# Fitting a nanobody to a cupin surface

The surface we followed was mostly beta strand, with aromatic and aliphatic side chains alongside charged loops. It belonged to an (S)-ureidoglycine aminohydrolase cupin domain-containing protein, and a nanobody covered it with its binding loops, CDR1, CDR2 and CDR3. Every structure and effect described here was predicted by a model, and none was checked by experiment.

Target: MKVQKLAQPASIKSLEDWGSVAGVPGTDAIQLSGLQTVIPGKEDIDSGIFACTAGSYRRGVKQAEIMHFLEGIGSFTPDGEATLTFKPGDTFFFAANTQGTWVMDTPMRKLYVIFDATAES

Starting nanobody: QGQLVESGGGLVQPGGSLRLSCADAGDFSSYFYYAWYRQAPGKERELVARISSSGYTNYADFVKGRFTISRDNAKSTLYLQMNSLKPEDTAMYYCARSPPYFPSMLYWGQGTRVTVSA

A model of the two together, with the target as the first chain:
């Protein structure tokens, strides 16, 4: 099994253009970029670097997720729960079926791993 | 955004085969995930097969080797080869795509009906 190194992810310049996502009503679209990583034998795992412009969007994911912030400040408010702020160095651990609202006060960059937890449903 | 248009559905006898096609006429991108879902009357829409940007495939357990998902990047087309069809495969079949990081942001086609004879 080969080890893949992602060196200095906060400094990588060659992120792919991933288009945009609609912002919350009445706000501008958020521009997206990133770099996918592939784990041989586990290619269903969606992992890599995600980066975006400042703004606010809704997001829900059926899978569980781990994310580690490299750049930016902002918050995430899970539906019906208290707001959690983030800054570089913070890590969030999302349970499956987490929905909520992201607010990026500045451009943001993070490592992320989205992995399948549907086997428990 | 592009439109997903399914074709190739129809009536077939048990044990028969169909090949479904899905054209992504808008903006084909190598980073999209593509999938086939199905919905039988009175049931929830369920995943049939998924293919990653790198060509990695994943199948629902009920497929049991009978179906093959593939993508032709040159033609911007997704396929589902369905063999050994059973009455329980009768459903509306939908293609879908999602970008990285937003796996629940699915863009759907309108569907094509598959009926395995009564």
């Amino acid at each position: 099994m080969k080890v893949q190194k992602l060196a200095q992810p906060a400094s990588i310049k060659s992120l792919e253009d991933w288009g945009s996502v609609a912002g919350v009503p009445g706000t501008d679209a958020i521009q997206l970029s990133g770099l996918q990583t592939v784990i041989p034998g586990k290619e269903d795992i969606d992992s890599g670097i995600f980066a975006c412009t400042a703004g606010s969007y809704r997001r829900g994911v059926k899978q569980a997720e781990i994310m580690h912030f490299l750049e930016g400040i902002g918050s995430f408010t899970p539906d019906g729960e208290a707001t959690l702020t983030f800054k570089p160095g913070d890590t969030f651990f999302f349970a499956a079926n987490t929905q909520g609202t992201w607010v990026m006060d500045t451009p943001m960059r993070k490592l992320y791993v989205i992995f399948d937890a549907t086997a428990e449903s | 955004q592009g439109q997903l248009v399914e074709s190739g559905g129809g009536l077939v006898q048990p044990g028969g085969s169909l090949r479904l096609s899905c054209a992504d006429a808008g903006d084909f991108s190598s980073y999209f995930y593509y999938a086939w879902y199905r919905q039988a009357p009175g049931k929830e829409r369920e995943l049939v097969a998924r293919i990653s940007s790198s060509g990695y495939t994943n199948y629902a357990d009920f497929v049991k080797g009978r179906f093959t998902i593939s993508r032709d990047n040159a033609k911007s087309t997704l396929y589902l080869q369905m063999n050994s069809l059973k009455p329980e495969d009768t459903a509306m079949y939908y293609c879908a795509r999602s970008p990285p990081y937003f796996p629940s942001m699915l863009y759907w086609g309108q569907g094509t009906r598959v009926t395995v004879s009564a």

Numbering ran sequentially along each chain, without an antibody scheme. All mutations were in the nanobody, each mutant being compared with the best design so far, its parent sequence.

## 1. p.Pro100Tyr and p.Tyr101Leu

In CDR3, Pro100 lay against target Trp18 and Gln36, while Tyr101 touched target Phe50 and Tyr112 and hydrogen-bonded to Asp46, Arg59 and Lys110. The mutant ranked far worse. No reliable pose emerged, perhaps because the loop needed proline's rigidity.

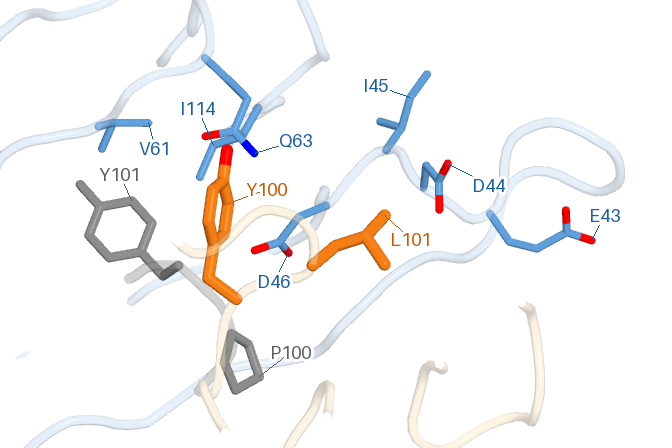
Mutations p.Pro100Tyr and p.Tyr101Leu overlaid on the parent pose near target Asp46 and Ile114, with old side chains gray, new ones orange and target residues blue. Dashes in these pictures mark polar contacts in a single prediction; the text follows the consensus of the predictions, so the two can differ.

## 2. p.Tyr31Leu and p.Ser104Gly

Tyr31 in CDR1 rested on target Trp18, and Ser104 in CDR3 hydrogen-bonded to the target backbone at Gly60 and Lys62. Computed binding hardly moved, so the parent sequence stayed. Leu31 only grazed target Gln36 and Gly104 lost steady contact, but binder Ser30 and Phe32 reached target Trp18 and Asp46, respectively, possibly compensating.

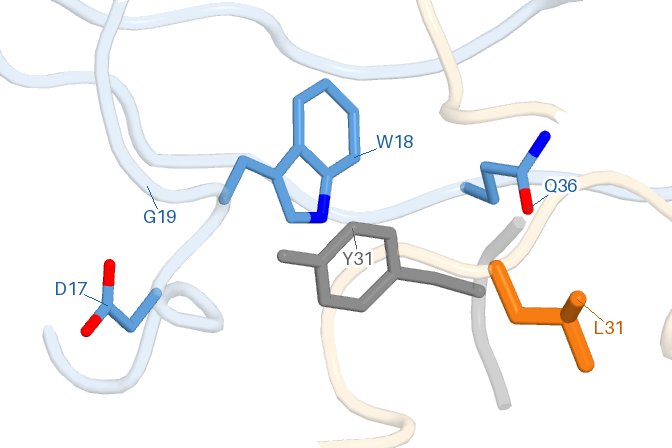
Mutation p.Tyr31Leu beside target Trp18 and Gln36.

## 3. p.Phe28Ile, p.Tyr101Ser and p.Phe102Leu

Phe28 in CDR1 had no lasting contact. Tyr101 and Phe102 shared target Phe50 and Arg59, with Phe102 also covering Val21, Leu32 and Tyr57. This mutant scored above the parent sequence and replaced it.

Ser101 kept the backbone hydrogen bond to target Asp46, Leu102 still covered target Val21, Leu32 and Phe50, and Ile28 remained uninvolved. Binder Ser104 gained a backbone-to-backbone hydrogen bond with target Gly60. Smaller side chains may have let CDR3 settle better, though no mutation was tested alone.

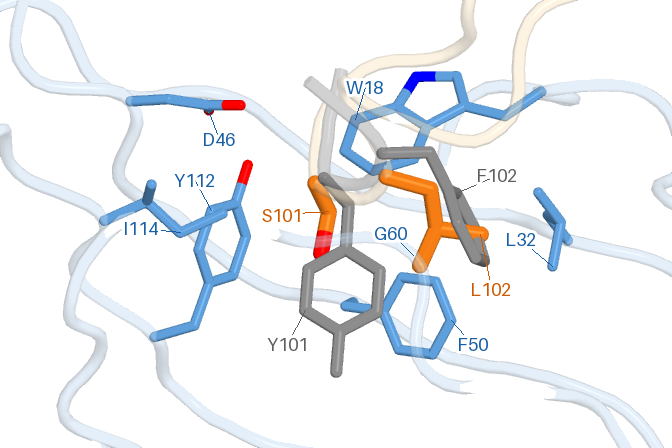
Mutations p.Tyr101Ser and p.Phe102Leu among target Leu32, Asp46 and Phe50.

## 4. p.Tyr33Phe and p.Ser104Asp

Tyr33 in CDR1 hydrogen-bonded to target Gln36, and Ser104 to the target backbone at Gly60 and Val61. Predicted affinity rose, and both mutations were kept. Phe33, lacking the hydroxyl, leaned on target Asp46. Asp104 retained the backbone pairing with target Gly60 and bonded to the backbone of Lys62, whose positive side chain may have favored an acidic neighbor.

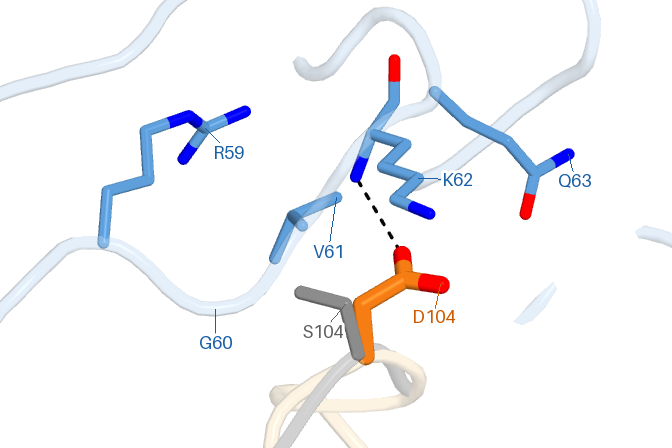
Mutation p.Ser104Asp beside target Gly60, Val61 and Lys62.

## 5. p.Ser53Gln, p.Ser101Tyr and p.Asp104Glu

Ser53 in CDR2 hydrogen-bonded to target Gln36, Ser101 to target Asp46, and Asp104 to the target's Gly60–Lys62 loop. Computed binding went down sharply, leaving no dependable pose. All three side chains grew, suggesting crowding, although the starting design had accommodated Tyr101.

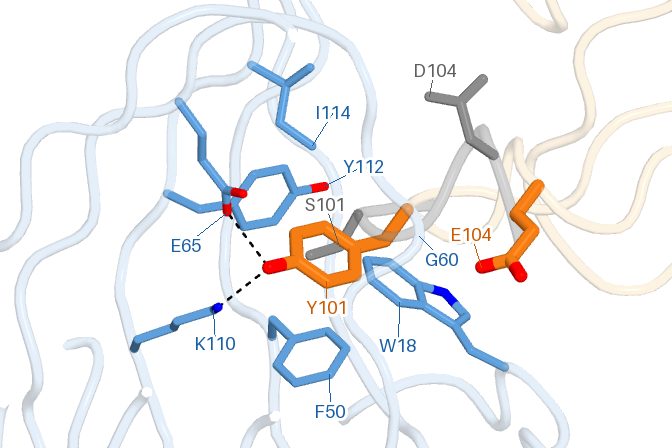
Mutations p.Ser101Tyr and p.Asp104Glu near target Phe50, Gly60 and Tyr112.

## 6. p.Tyr31Arg and p.Pro103Phe

Tyr31 touched target Glu16 and Trp18, while Pro103 in CDR3 met target Val61 and Ile114. The pair scored far below the parent sequence and could not be placed confidently. Exchanging a compact proline for phenylalanine may have distorted CDR3.

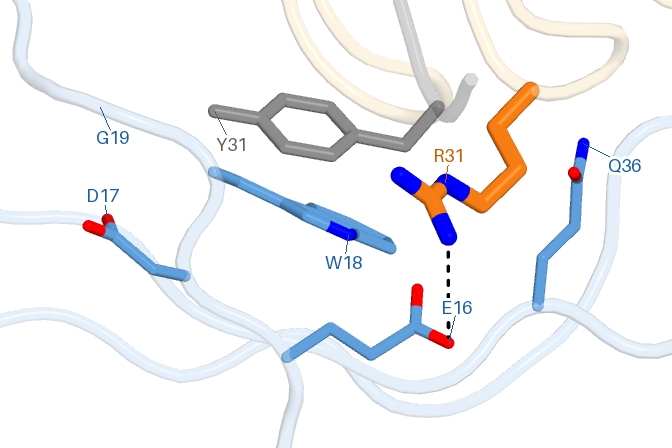
Mutation p.Tyr31Arg beside target Glu16 and Trp18.

## 7. p.Ser101Asp, p.Pro103Thr and p.Asp104Leu

Ser101 sat against target Phe50 and Tyr112, Pro103 against target Ile114, and Asp104 along the target's Gly60–Lys62 loop. Predicted affinity fell steeply, and the pose became uncertain. One possible cause was repulsion between the new Asp101 and target Asp46.

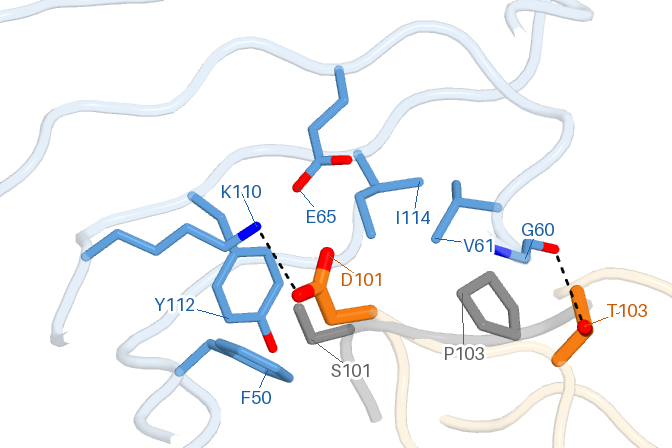
Mutations p.Ser101Asp and p.Pro103Thr near target Phe50, Tyr112 and Ile114.

## 8. p.Ser101Thr, p.Leu102Phe and p.Asp104Asn

Ser101 and Leu102 shared target Phe50, and Asp104 adjoined target Lys62. Together, these mutations were predicted to impair binding severely. No trustworthy pose remained. Since Phe102 had fitted earlier, branching at 101 or the lost charge at 104 seemed likelier causes.

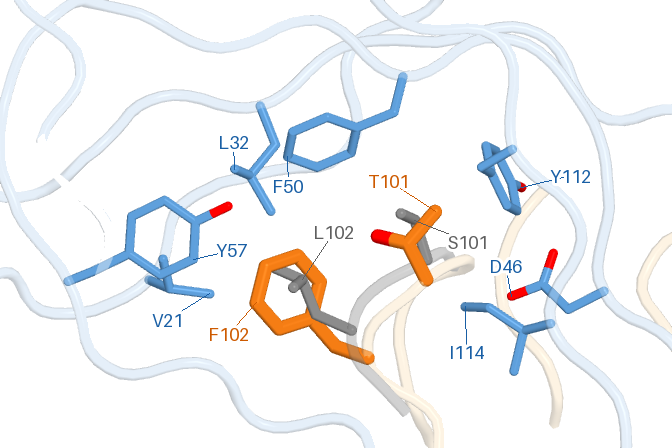
Mutations p.Ser101Thr and p.Leu102Phe among target Val21, Leu32 and Phe50.

## 9. p.Ser53Tyr, p.Ser54His and p.Asp104His

In CDR2, Ser53 bonded to target Gln36 and Ser54 brushed target Glu43; Asp104 held the target's Gly60–Lys62 loop. The mutant ranked far worse. Its placement was unresolved, possibly because rings could not fit where short polar groups had been.

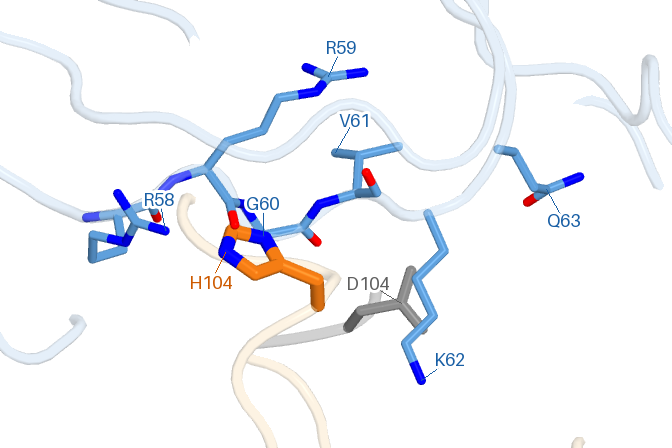
Mutation p.Asp104His overlaid on the parent pose near target Gly60 and Lys62.

## 10. p.Pro100Thr, p.Ser101Arg and p.Pro103Ala

These CDR3 positions touched target Trp18, Phe50 and Ile114, respectively. Computed binding went far down, with no convincing pose. Removing both prolines may have loosened the loop, and arginine may have suited the aromatic patch poorly.

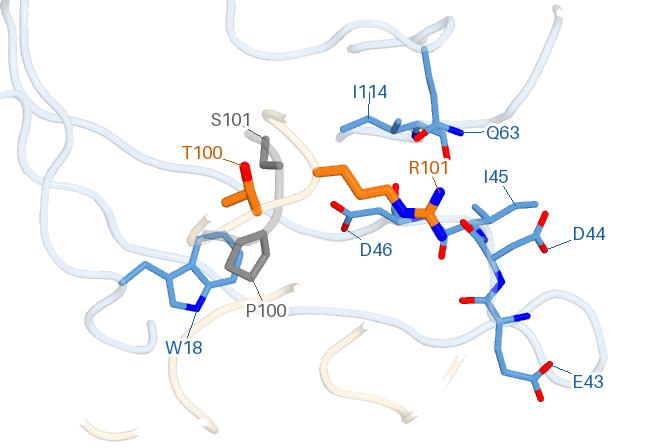
Mutations p.Pro100Thr and p.Ser101Arg overlaid on the parent pose near target Trp18 and Asp46.

## 11. p.Tyr31Asn and p.Met105Lys

Tyr31 covered target Glu16 and Trp18, and Met105 in CDR3 lay on target Val21, Tyr57 and Gly60. Predicted affinity fell. Asn31 hydrogen-bonded to target Glu16 and Lys105 to the backbone of target Arg58, but Asp104 lost its backbone pairing with target Gly60 and its hold on Lys62. Placing a charge on a nonpolar patch may have cost more than the new bonds repaid.

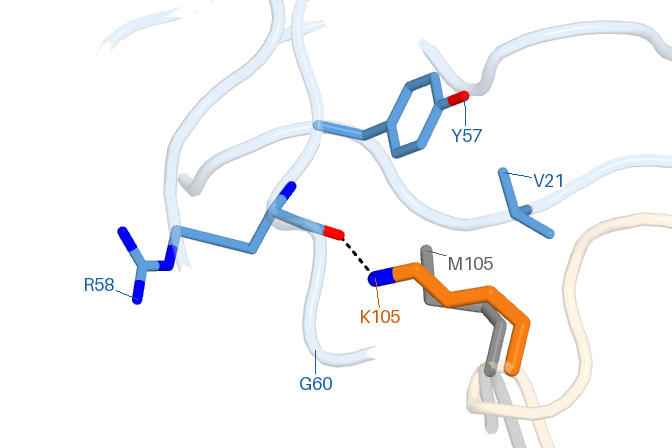
Mutation p.Met105Lys beside target Val21, Tyr57 and Arg58.

## 12. p.Tyr31Asn and p.Phe32Leu

Tyr31 rested on target Glu16 and Trp18, whereas neighboring Phe32 had no steady partner. The mutant ranked about level and was not kept. Asn31 preserved those contacts and bonded to the backbone of target Asp17, while Leu32 reached target Trp18. Binder Pro103 left target Val61, perhaps offsetting the gains.

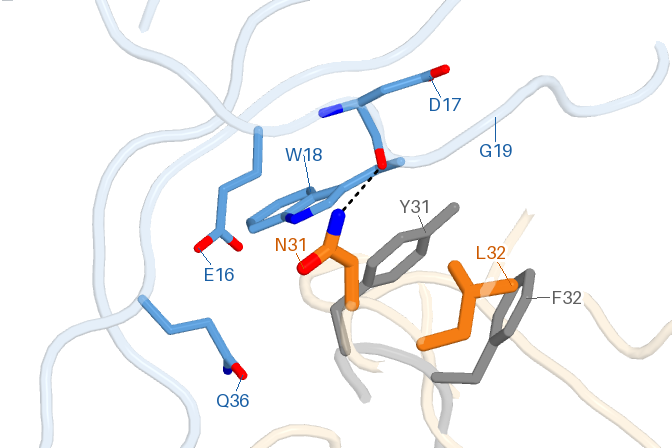
Mutations p.Tyr31Asn and p.Phe32Leu near target Glu16, Asp17 and Trp18.

## 13. p.Ser101Ile and p.Asp104Phe

Through their backbones, Ser101 and Asp104 hydrogen-bonded to target Asp46 and Gly60, respectively. This mutant scored far below the parent sequence and lacked a reliable pose. Larger hydrophobic side chains may have pushed those backbone partners apart.

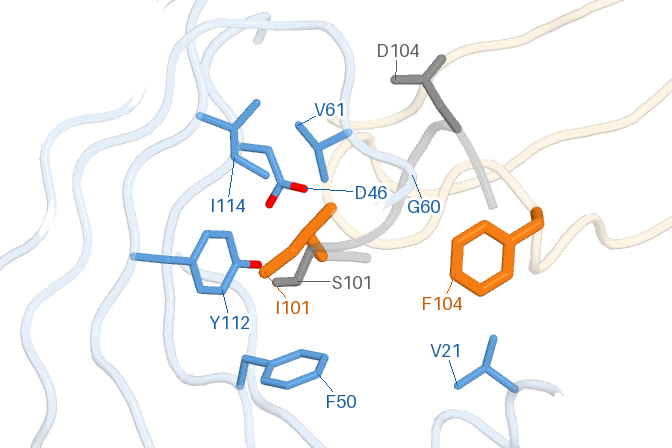
Mutations p.Ser101Ile and p.Asp104Phe near target Asp46, Phe50 and Gly60.

## 14. p.Ser29Phe and p.Phe32Leu

Neither Ser29 nor Phe32 in CDR1 touched the target consistently. The pair was predicted to improve binding greatly, and this mutant became the parent sequence.

Leu32 met target Trp18, and binder Ile28 and Phe33 gained contacts with target Asp17 and Gln36, respectively. Phe29 found no steady partner. Because p.Phe32Leu had brought no net gain alongside p.Tyr31Asn, Phe29 may have helped shape CDR1, but contacts alone did not explain so large a change.

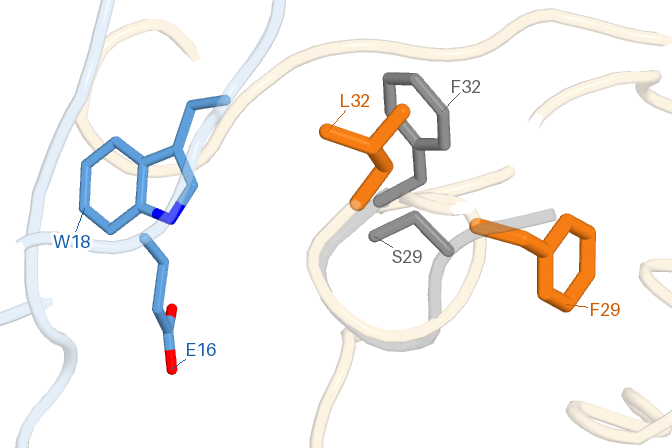
Mutations p.Ser29Phe and p.Phe32Leu with target Glu16 and Trp18.

## 15. p.Ser53His, p.Ser101Phe and p.Asp104Trp

The old residues hydrogen-bonded to target Gln36, Asp46 and Gly60, respectively. Predicted affinity fell a long way. The model found no convincing arrangement, plausibly because the rings crowded these close approaches.

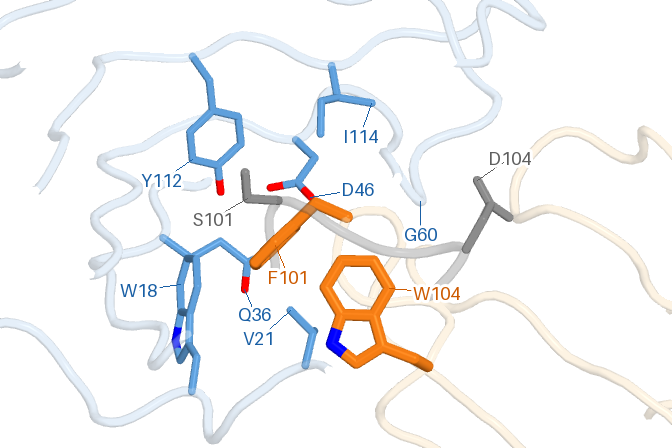
Mutations p.Ser101Phe and p.Asp104Trp near target Asp46, Gly60 and Tyr112.

## 16. p.Ser101Val and p.Asp104Phe

Ser101 nestled against target Phe50 and Tyr112, and Asp104 against target Val61 and Lys62. The result ranked far worse, its pose in doubt. Even valine's modest branching may have been too much, although Phe104, shared with mutant 13, could have explained both results.

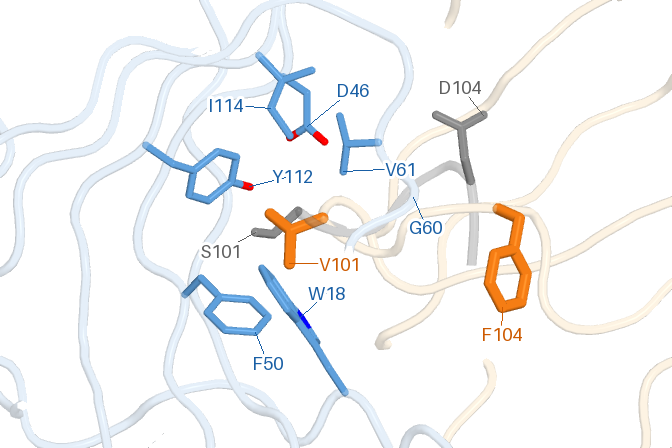
Mutations p.Ser101Val and p.Asp104Phe near target Phe50, Val61 and Tyr112.

## 17. p.Tyr56Lys and p.Asp104Thr

Tyr56 in CDR2 lay across target Glu43 and Asp44, while Asp104 held the target's Gly60–Lys62 loop. Computed binding went down heavily, without a secure pose. Any attraction between lysine and the acidic pair apparently could not make up for losing the ring, the aspartate, or both.

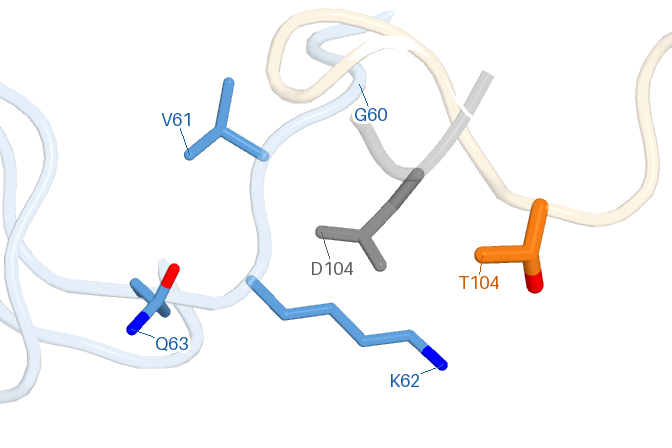
Mutation p.Asp104Thr overlaid on the parent pose near target Gly60 and Lys62.

## 18. p.Tyr31Arg and p.Tyr56Ile

Tyr31 contacted target Glu16 and Trp18, and Tyr56 contacted target Glu43 and Asp44. Predicted affinity was essentially unchanged, and the parent sequence stood. Both replacements kept those contacts; Arg31 added a bond to the backbone of target Asp17, while binder Leu32 left target Trp18. This tolerance of arginine pointed to p.Pro103Phe as the likelier problem in mutant 6.

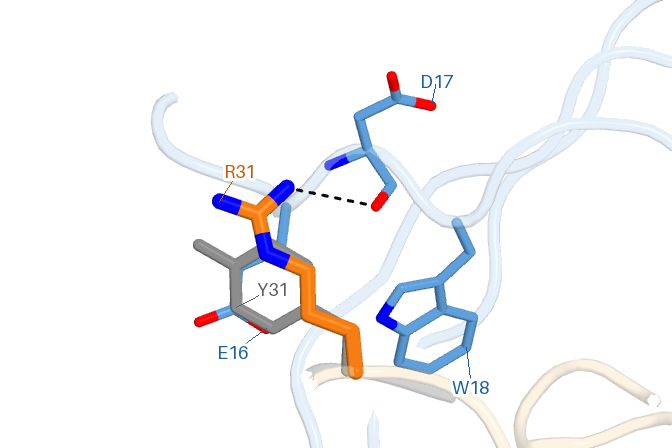
Mutation p.Tyr31Arg beside target Glu16, Asp17 and Trp18.

## What this target wanted

Mutant 14 was the best overall and ranked far better than the start. It carried p.Phe28Ile, p.Ser29Phe, p.Phe32Leu, p.Tyr33Phe, p.Tyr101Ser, p.Phe102Leu and p.Ser104Asp, with a confidently predicted interface.

Final nanobody: QGQLVESGGGLVQPGGSLRLSCADAGDIFSYLFYAWYRQAPGKERELVARISSSGYTNYADFVKGRFTISRDNAKSTLYLQMNSLKPEDTAMYYCARSPPSLPDMLYWGQGTRVTVSA

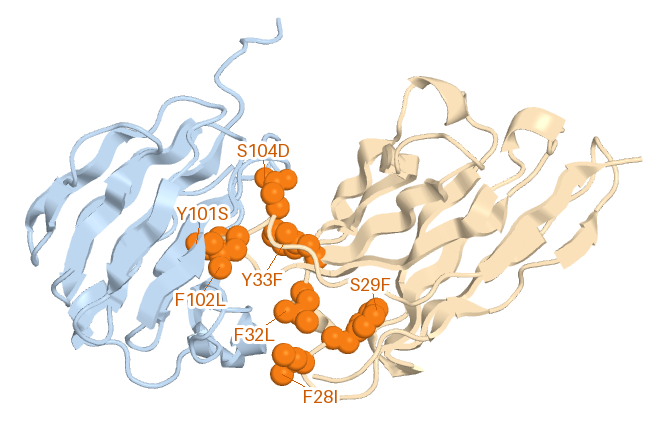
The final complex, with the target pale blue, the binder pale orange and side chains differing from the start as orange spheres.

The predictions favored a compact CDR3 carrying the interface. Its nonpolar Pro99, Leu102 and Met105 covered the target patch of Val21, Leu32, Phe50 and Tyr57, while Pro100 and Pro103 met target Trp18 and Ile114. A small serine at 101 and a short, acidic aspartate at 104 supplied backbone hydrogen bonds to target Asp46 and Gly60.

Around that core, they favored a hydrophobic CDR1, with Ile28 and Leu32 on target Trp18, Phe33 on target Gln36 and Asp46, and Phe29 alongside. In CDR2, small, polar Ser53 bonded to target Gln36. Binder positions 31 and 56 allowed some variety.

The predictions argued against replacing Pro100 or Pro103, enlarging Ser53 or Ser101, exchanging Asp104, or putting lysine at 105. Those mutations always came in combinations, so each warning remained an inference.